Designing a nanobody against PTS fructose transporter subunit IIB

A histidine near the start of a helix, just past a short loop, is the most distinctive residue of this site on PTS fructose transporter subunit IIB from Fannyhessea vaginae. The binder is a 118-residue nanobody, and both chains are numbered sequentially, with no antibody numbering scheme. All structures and binding effects here are model predictions, so experiments could show something different.

The target sequence: MKILGITACTAGVAHTYMAQDAIIQEAKRRGFDVKVETQGMMGIENEIESEDLEGAQLLIVAADIGVENMDRFTDIPTYECGTNDVIAHITDIFDAALKLVN

The starting nanobody: QVQLQESGGGLVQPGGSLRLSCIASGRTSGIDAVGWFRQVPGKERTFVSGIDLGNDKTYYVNSVKGRFTISRDRAKNTVYLQMNSLKPEDTAVYYCAADDLSRGEAYWGQGTQVTVSS

The predicted pose of the binder on its target:
């Protein structure tokens, strides 16, 4: 399974990357392919490109602000939460988000 | 206002260890996460490690997992980065950053140099 993620927090620089790592670690623990873009105070990094959308089955958006360029994902099931949700409750977030795929 | 001060940097041989400290002062009650970042001259700052101050869960960029450990001492308002098995590619200025999401604010220290060289 291929998972995409976006983490976004312009107020909190550490939260953006901690949330990114939480999603990456949990995806890898479950044996999934994963790419996570960050949209924080340092701008957009590790940007999801059109090639990355191929075969992607789920998008997890962990954001405390509005996420830019969401038009890319109109055909992908999307789970939305805050950065603290994935930092504090990553296993529960994945369980809930995966229900959108089935 | 929150002030962050890093310390503990220095020159060390490959394979050596250093412990960095990030001491917070001022209006610290709202800080809910602390991260370490590093910057090589001519490049952007990159994430190294972070800690959630509410539950002490820790996070690491892949290149430092197993070598670096972030921790905190609540009584001293201090976050540490224990750096073991240091490599030349770990050479950078290390910055701590603190997040206060409830206030929508983030704070940076001024940095401490780590140099790993034979």
């Amino acid at each position: 399974m291929k998972i995409l993620g976006i983490t976004a927090c312009t107020a909190g620089v550490a939260h953006t990357y901690m949330a990114q790592d939480a999603i990456i670690q949990e995806a890898k623990r479950r044996g999934f392919d994963v790419k996570v873009e960050t949209q924080g105070m340092m701008g957009i990094e590790n940007e999801i490109e059109s090639e990355d959308l191929e075969g992607a089955q789920l998008l997890i958006v962990a954001a405390d602000i509005g996420v830019e360029n969401m038009d890319r994902f109109t055909d992908i099931p999307t789970y939305e939460c805050g950065t603290n949700d994935v930092i504090a409750h990553i296993t529960d977030i994945f369980d809930a988000a995966l229900k959108l795929v089935n | 206002q929150v002030q962050l001060q890093e310390s503990g940097g220095g020159l060390v041989q490959p394979g050596g260890s250093l412990r960095l400290s990030c001491i917070a002062s001022g209006r610290t009650s709202g800080i809910d996460a602390v991260g370490w970042f590093r910057q090589v001259p001519g490049k952007e700052r990159t994430f190294v490690s972070g800690i959630d101050l509410g539950n002490d869960k820790t996070y690491y960029v892949n290149s430092v997992k197993g070598r670096f450990t972030i921790s905190r001492d609540r009584a001293k308002n201090t976050v540490y980065l224990q750096m073991n098995s240091l490599k030349p590619e770990d050479t950078a200025v290390y910055y701590c950053a603190a997040d206060d999401l409830s206030r929508g604010e983030a704070y940076w220290g001024q940095g401490t140099q780590v140099t790993v060289s034979s």

In the starting model, the binder's CDR3 lies against target residues A11 to H15, and its CDR2 reaches M18, D21, A22 and I87. Binder framework residues cover the target's V13, Y17 and M42. Each mutant carries one substitution in the binder and is compared with the baseline, the best design so far.

Q: What does D99→I do in CDR3?

A: It is predicted to diminish binding. The aspartate packs along target residues G12 to H15 and hydrogen bonds to the backbone of V13, A14 and H15, as well as to the H15 side chain. Isoleucine keeps only a contact with V13, and the binder shifts to a different pose. A helix's first turn exposes backbone NH groups, which probably suit a carboxylate far better than a hydrocarbon.

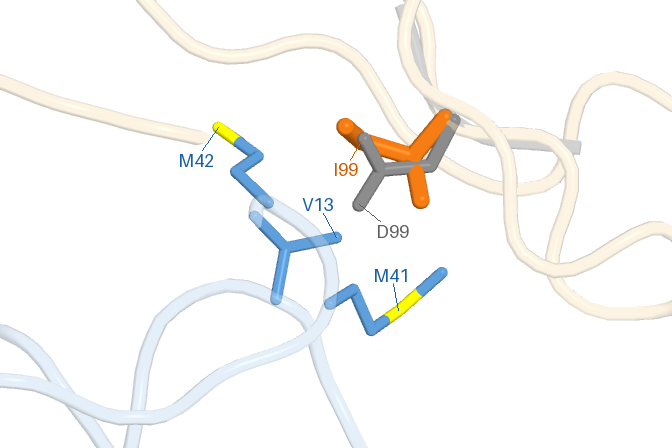
D99→I near target V13, M41 and M42, with the old binder laid onto the new pose; in close-ups the old side chain is gray, the new one orange and target residues blue. Each close-up shows one of several predicted models, with close polar atoms joined by dashes; only those that persist from model to model count as bonds in the text.

Q: How does D32→T fare in CDR1?

A: The predicted effect is negative. Both aspartate and threonine hydrogen bond to the target's H15, so the contacts do not explain the loss.

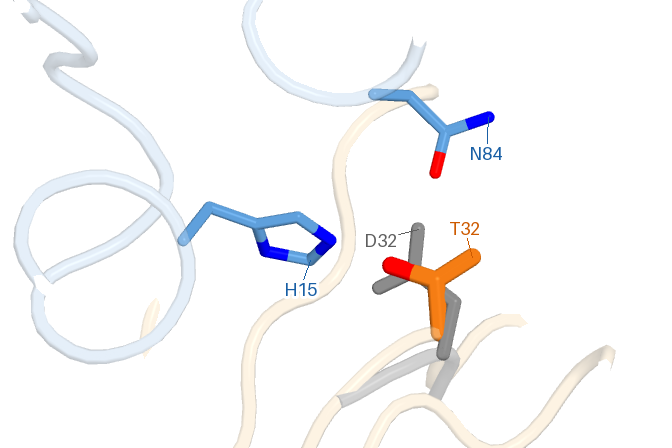
D32→T beside target H15 and N84.

Q: What happens with G35→R, also in CDR1?

A: The result is a large predicted loss. The glycine only grazes the target's A14, and with arginine there the model finds no convincing way to dock the binder. There may be too little room for a long, charged side chain.

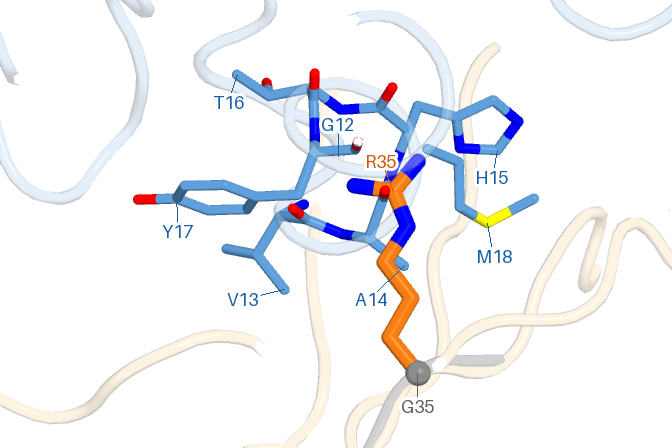
G35→R laid onto the baseline pose, with target residues G12 to M18.

Q: What about L101→S in CDR3?

A: Binding is predicted to diminish. Leucine rests against the target's H15, while serine hydrogen bonds to it instead. The backbone hydrogen bond from binder Y60 to target D21 also disappears. The new polar contact seems a poor trade for nonpolar packing.

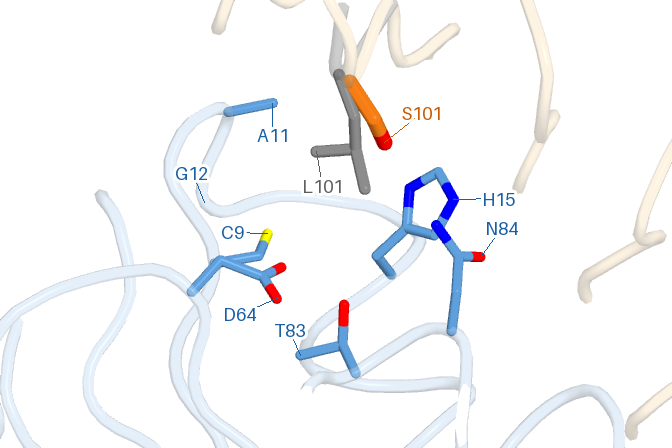
L101→S with nearby target residues, including C9, A11, H15 and D64.

Q: How does N55→I affect CDR2?

A: Predicted binding is essentially unchanged. Asparagine merely brushes the target's A88, and isoleucine packs against it. Elsewhere, binder Y60 loses its hydrogen bond to target D21, and binder A106 loses contact with target V13, so the changes may cancel. The baseline keeps N55.

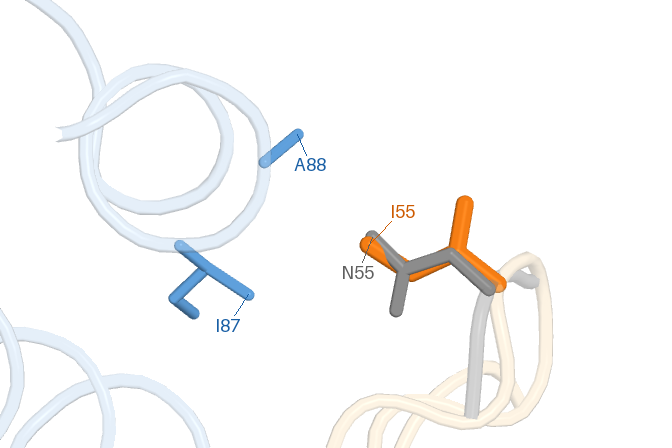
N55→I beside target I87 and A88.

Q: What comes of D32→W?

A: The predicted effect is strongly negative. The baseline aspartate hydrogen bonds to target H15, whereas the tryptophan mutant has no reliable pose from which to read contacts. Its bulky ring may be hard to fit beside the histidine.

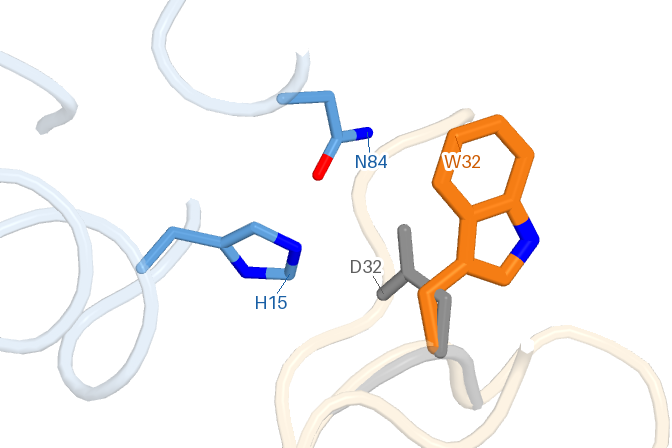
D32→W laid onto the baseline pose, near target H15 and N84.

Q: What is the effect of I51→A in CDR2?

A: It brings a predicted loss. Both side chains make only marginal contact with target M18, so the interface offers no explanation. Isoleucine may instead help support the nanobody's own fold.

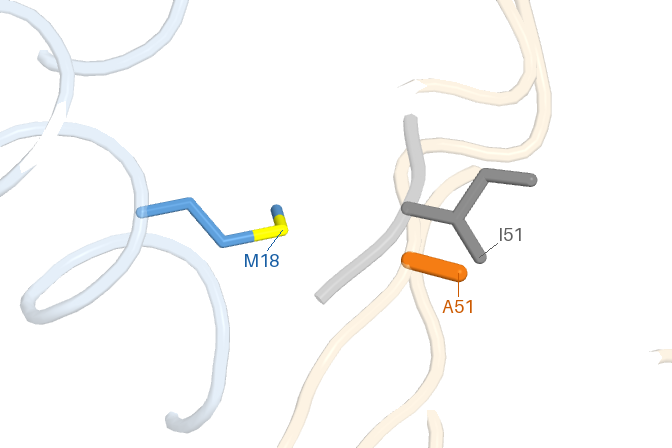
I51→A near target M18.

Q: How does D99→Q compare with the baseline?

A: It is predicted to diminish binding sharply. No dependable pose emerges, in contrast to the aspartate's close fit against target V13, A14 and H15. Glutamine can form hydrogen bonds, but it is longer and uncharged, which suggests that polarity alone is not enough.

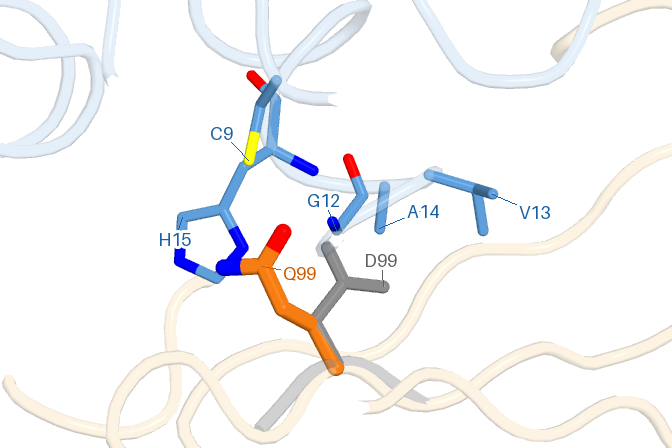
D99→Q laid onto the baseline pose, with target C9 and G12 to H15.

Q: What does L101→D do?

A: The predicted effect is negative. In place of leucine's packing on target H15, aspartate hydrogen bonds to that residue and to the backbone of A11. It also sits close to the target's D64, where like charges probably repel. As with serine, added hydrogen bonds do not appear to replace the nonpolar contact.

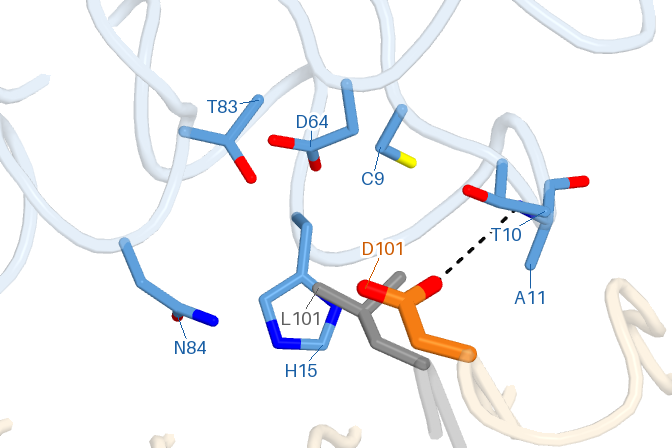
L101→D among target residues including A11, H15 and D64.

Q: And L101→M?

A: This substitution is predicted to boost binding. Leucine packs only on target H15, while methionine also reaches C9, A11 and D64. Its flexible, unbranched side chain likely fills this recess more fully without bringing a charge near D64. M101 joins the baseline.

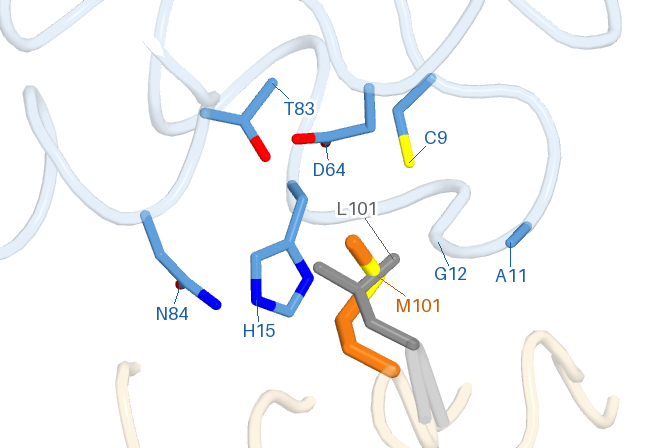
L101→M among target residues including C9, A11, H15 and D64.

Q: What happens with Y59→F in CDR2?

A: The outcome is a predicted gain. Tyrosine packs on target M18, D21, A22 and I87, and hydrogen bonds to the I87 backbone. Phenylalanine gives up that bond but keeps all the packing, and binder K57 gains a hydrogen bond to the backbone of target A88. The ring seems to matter more than the hydroxyl in this mostly nonpolar patch. The baseline now carries F59 and M101.

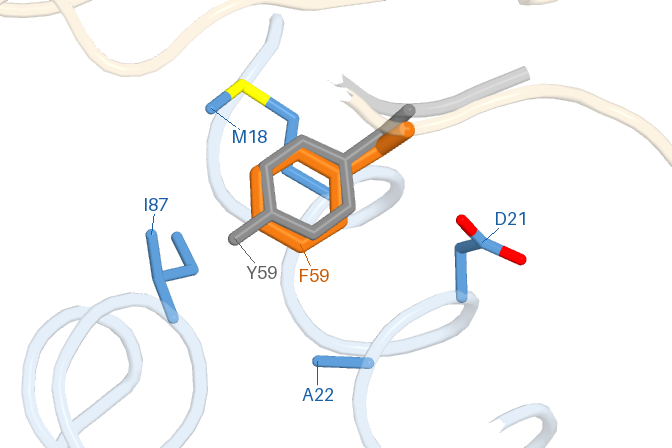
Y59→F with target M18, D21, A22 and I87.

Q: How does F59→N fare?

A: A large loss is predicted. Asparagine still touches target M18 and D21, and hydrogen bonds to D21 and the M18 backbone, but it no longer packs on A22 or I87. Binder A33 also loses contact with M18, while binder Y60 and K65 lose their hydrogen bond and salt bridge to D21. A small polar group apparently cannot stand in for the ring.

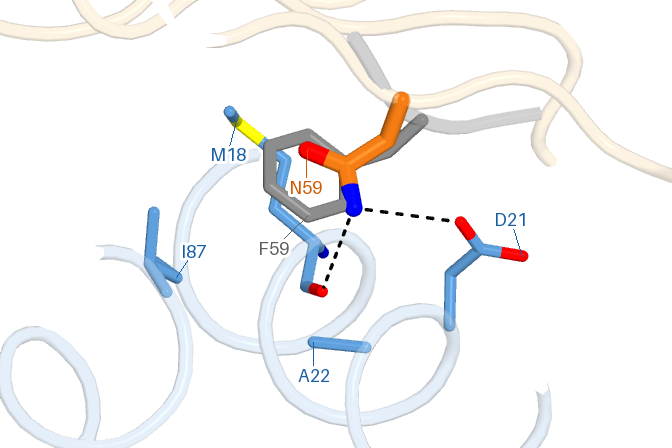
F59→N with target M18, D21, A22 and I87.

Q: What about D99→S?

A: It is predicted to diminish binding. Serine hydrogen bonds to the backbone of target A11 and V13, but lacks the aspartate's bonds to A14 and H15 and its packing along the loop. Together with isoleucine and glutamine, this suggests that the site wants both the length and the charge of aspartate.

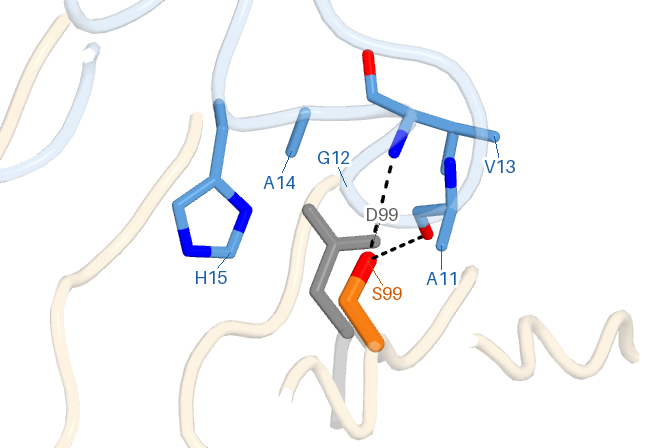
D99→S with target residues A11 to H15.

Q: What does D32→R do?

A: The predicted effect is strongly negative. In the current baseline, D32 only skims target H15 and N84, and arginine likewise just brushes H15. Farther away, binder N62 gains a hydrogen bond to target Q25, but binder F59 loses contact with A22 and binder K65 loses its salt bridge to D21. The local contacts explain little, though all three replacements are consistent with a preference for a small acidic residue.

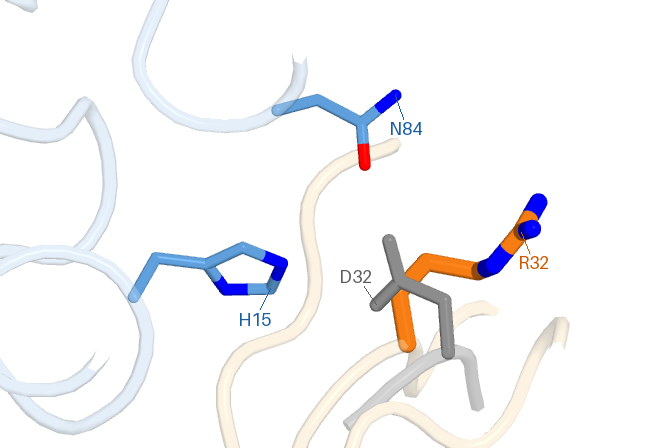
D32→R near target H15 and N84.

Q: What comes of F59→P?

A: Predicted binding diminishes greatly. Phenylalanine spans target M18, D21, A22 and I87, whereas the proline mutant cannot be placed with confidence. Proline lacks the aromatic ring's reach and may also distort the binder's backbone.

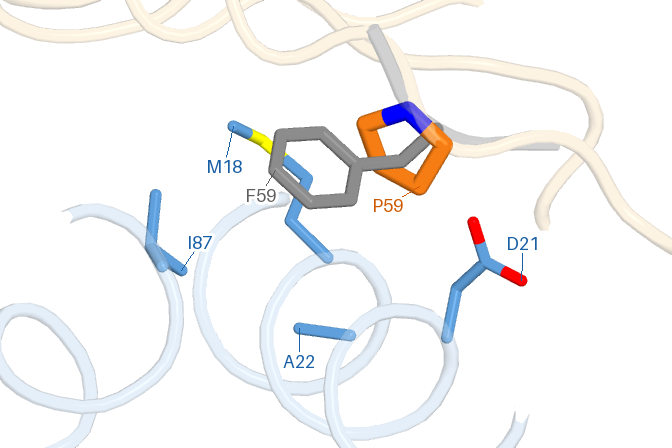
F59→P laid onto the baseline pose, with target M18, D21, A22 and I87.

Q: How does F59→L compare?

A: It gives a large predicted loss. Leucine keeps the packing on target M18 and D21 but misses A22 and I87. Although binder A106 gains contact with target A11, the binder's A33, D52 and K57 lose their contacts with M18, I87 and A88, respectively. A nonpolar side chain seems insufficient without the ring's size and shape.

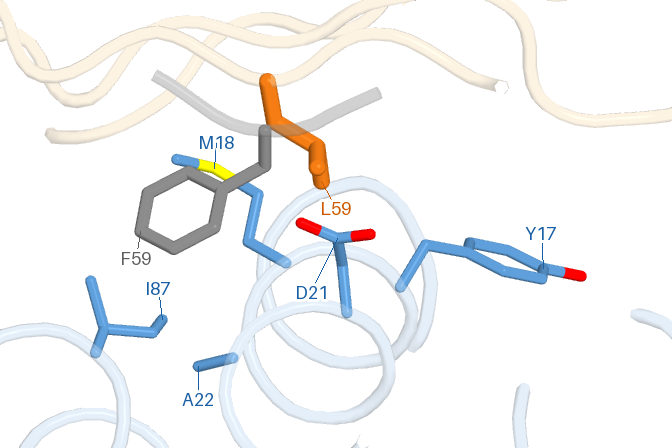
F59→L with target Y17, M18, D21, A22 and I87.

Q: What is the effect of G35→L?

A: This is predicted to diminish binding severely. Glycine sits just within reach of target A14, and leucine leaves the model without a trustworthy pose. Since charged and nonpolar replacements behave alike, crowding is the likely cause.

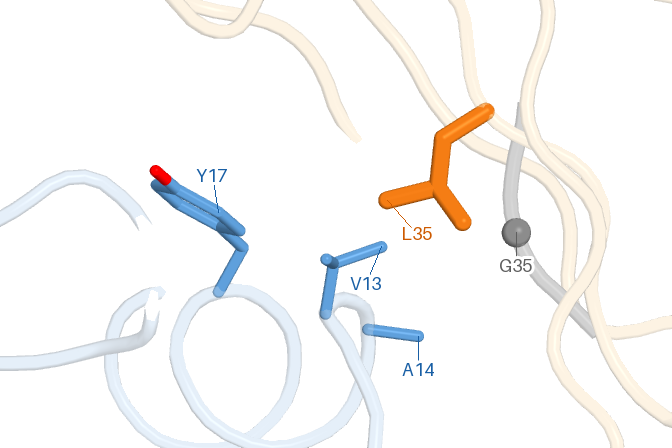
G35→L near target V13, A14 and Y17.

The best design overall combines Y59→F and L101→M. It shows a large predicted gain over the starting nanobody, and its interface is modelled with confidence.

The final sequence: QVQLQESGGGLVQPGGSLRLSCIASGRTSGIDAVGWFRQVPGKERTFVSGIDLGNDKTFYVNSVKGRFTISRDRAKNTVYLQMNSLKPEDTAVYYCAADDMSRGEAYWGQGTQVTVSS

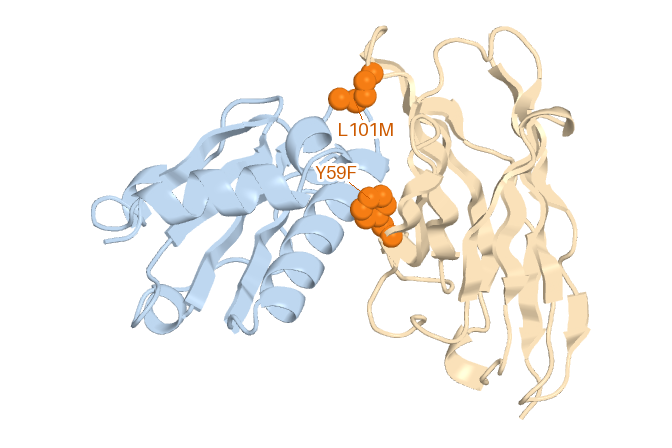
The final complex, with the target in pale blue, the binder in pale orange and the side chains that differ from the start as orange spheres.

For this target, the predictions favor three side chains in particular. Aspartate at binder position 99 hydrogen bonds to the start of the helix bearing target H15. Flexible, nonpolar methionine at 101 packs on target C9, A11 and H15. An aromatic ring at 59, preferably phenylalanine, bridges target M18, D21, A22 and I87.

Around these, the binder's F37, R45, F47 and W108 cover the target's V13, Y17, M18 and M42, while binder Y60 and K65 engage target D21. These positions were not varied, so their importance is inferred from contacts alone.

The predictions also favor keeping binder G35, D32 and I51, even though they make little contact in the final model. They argue against bulk at 32 or 35, small polar or acidic side chains at 101, and giving up the carboxylate at 99 or the ring at 59.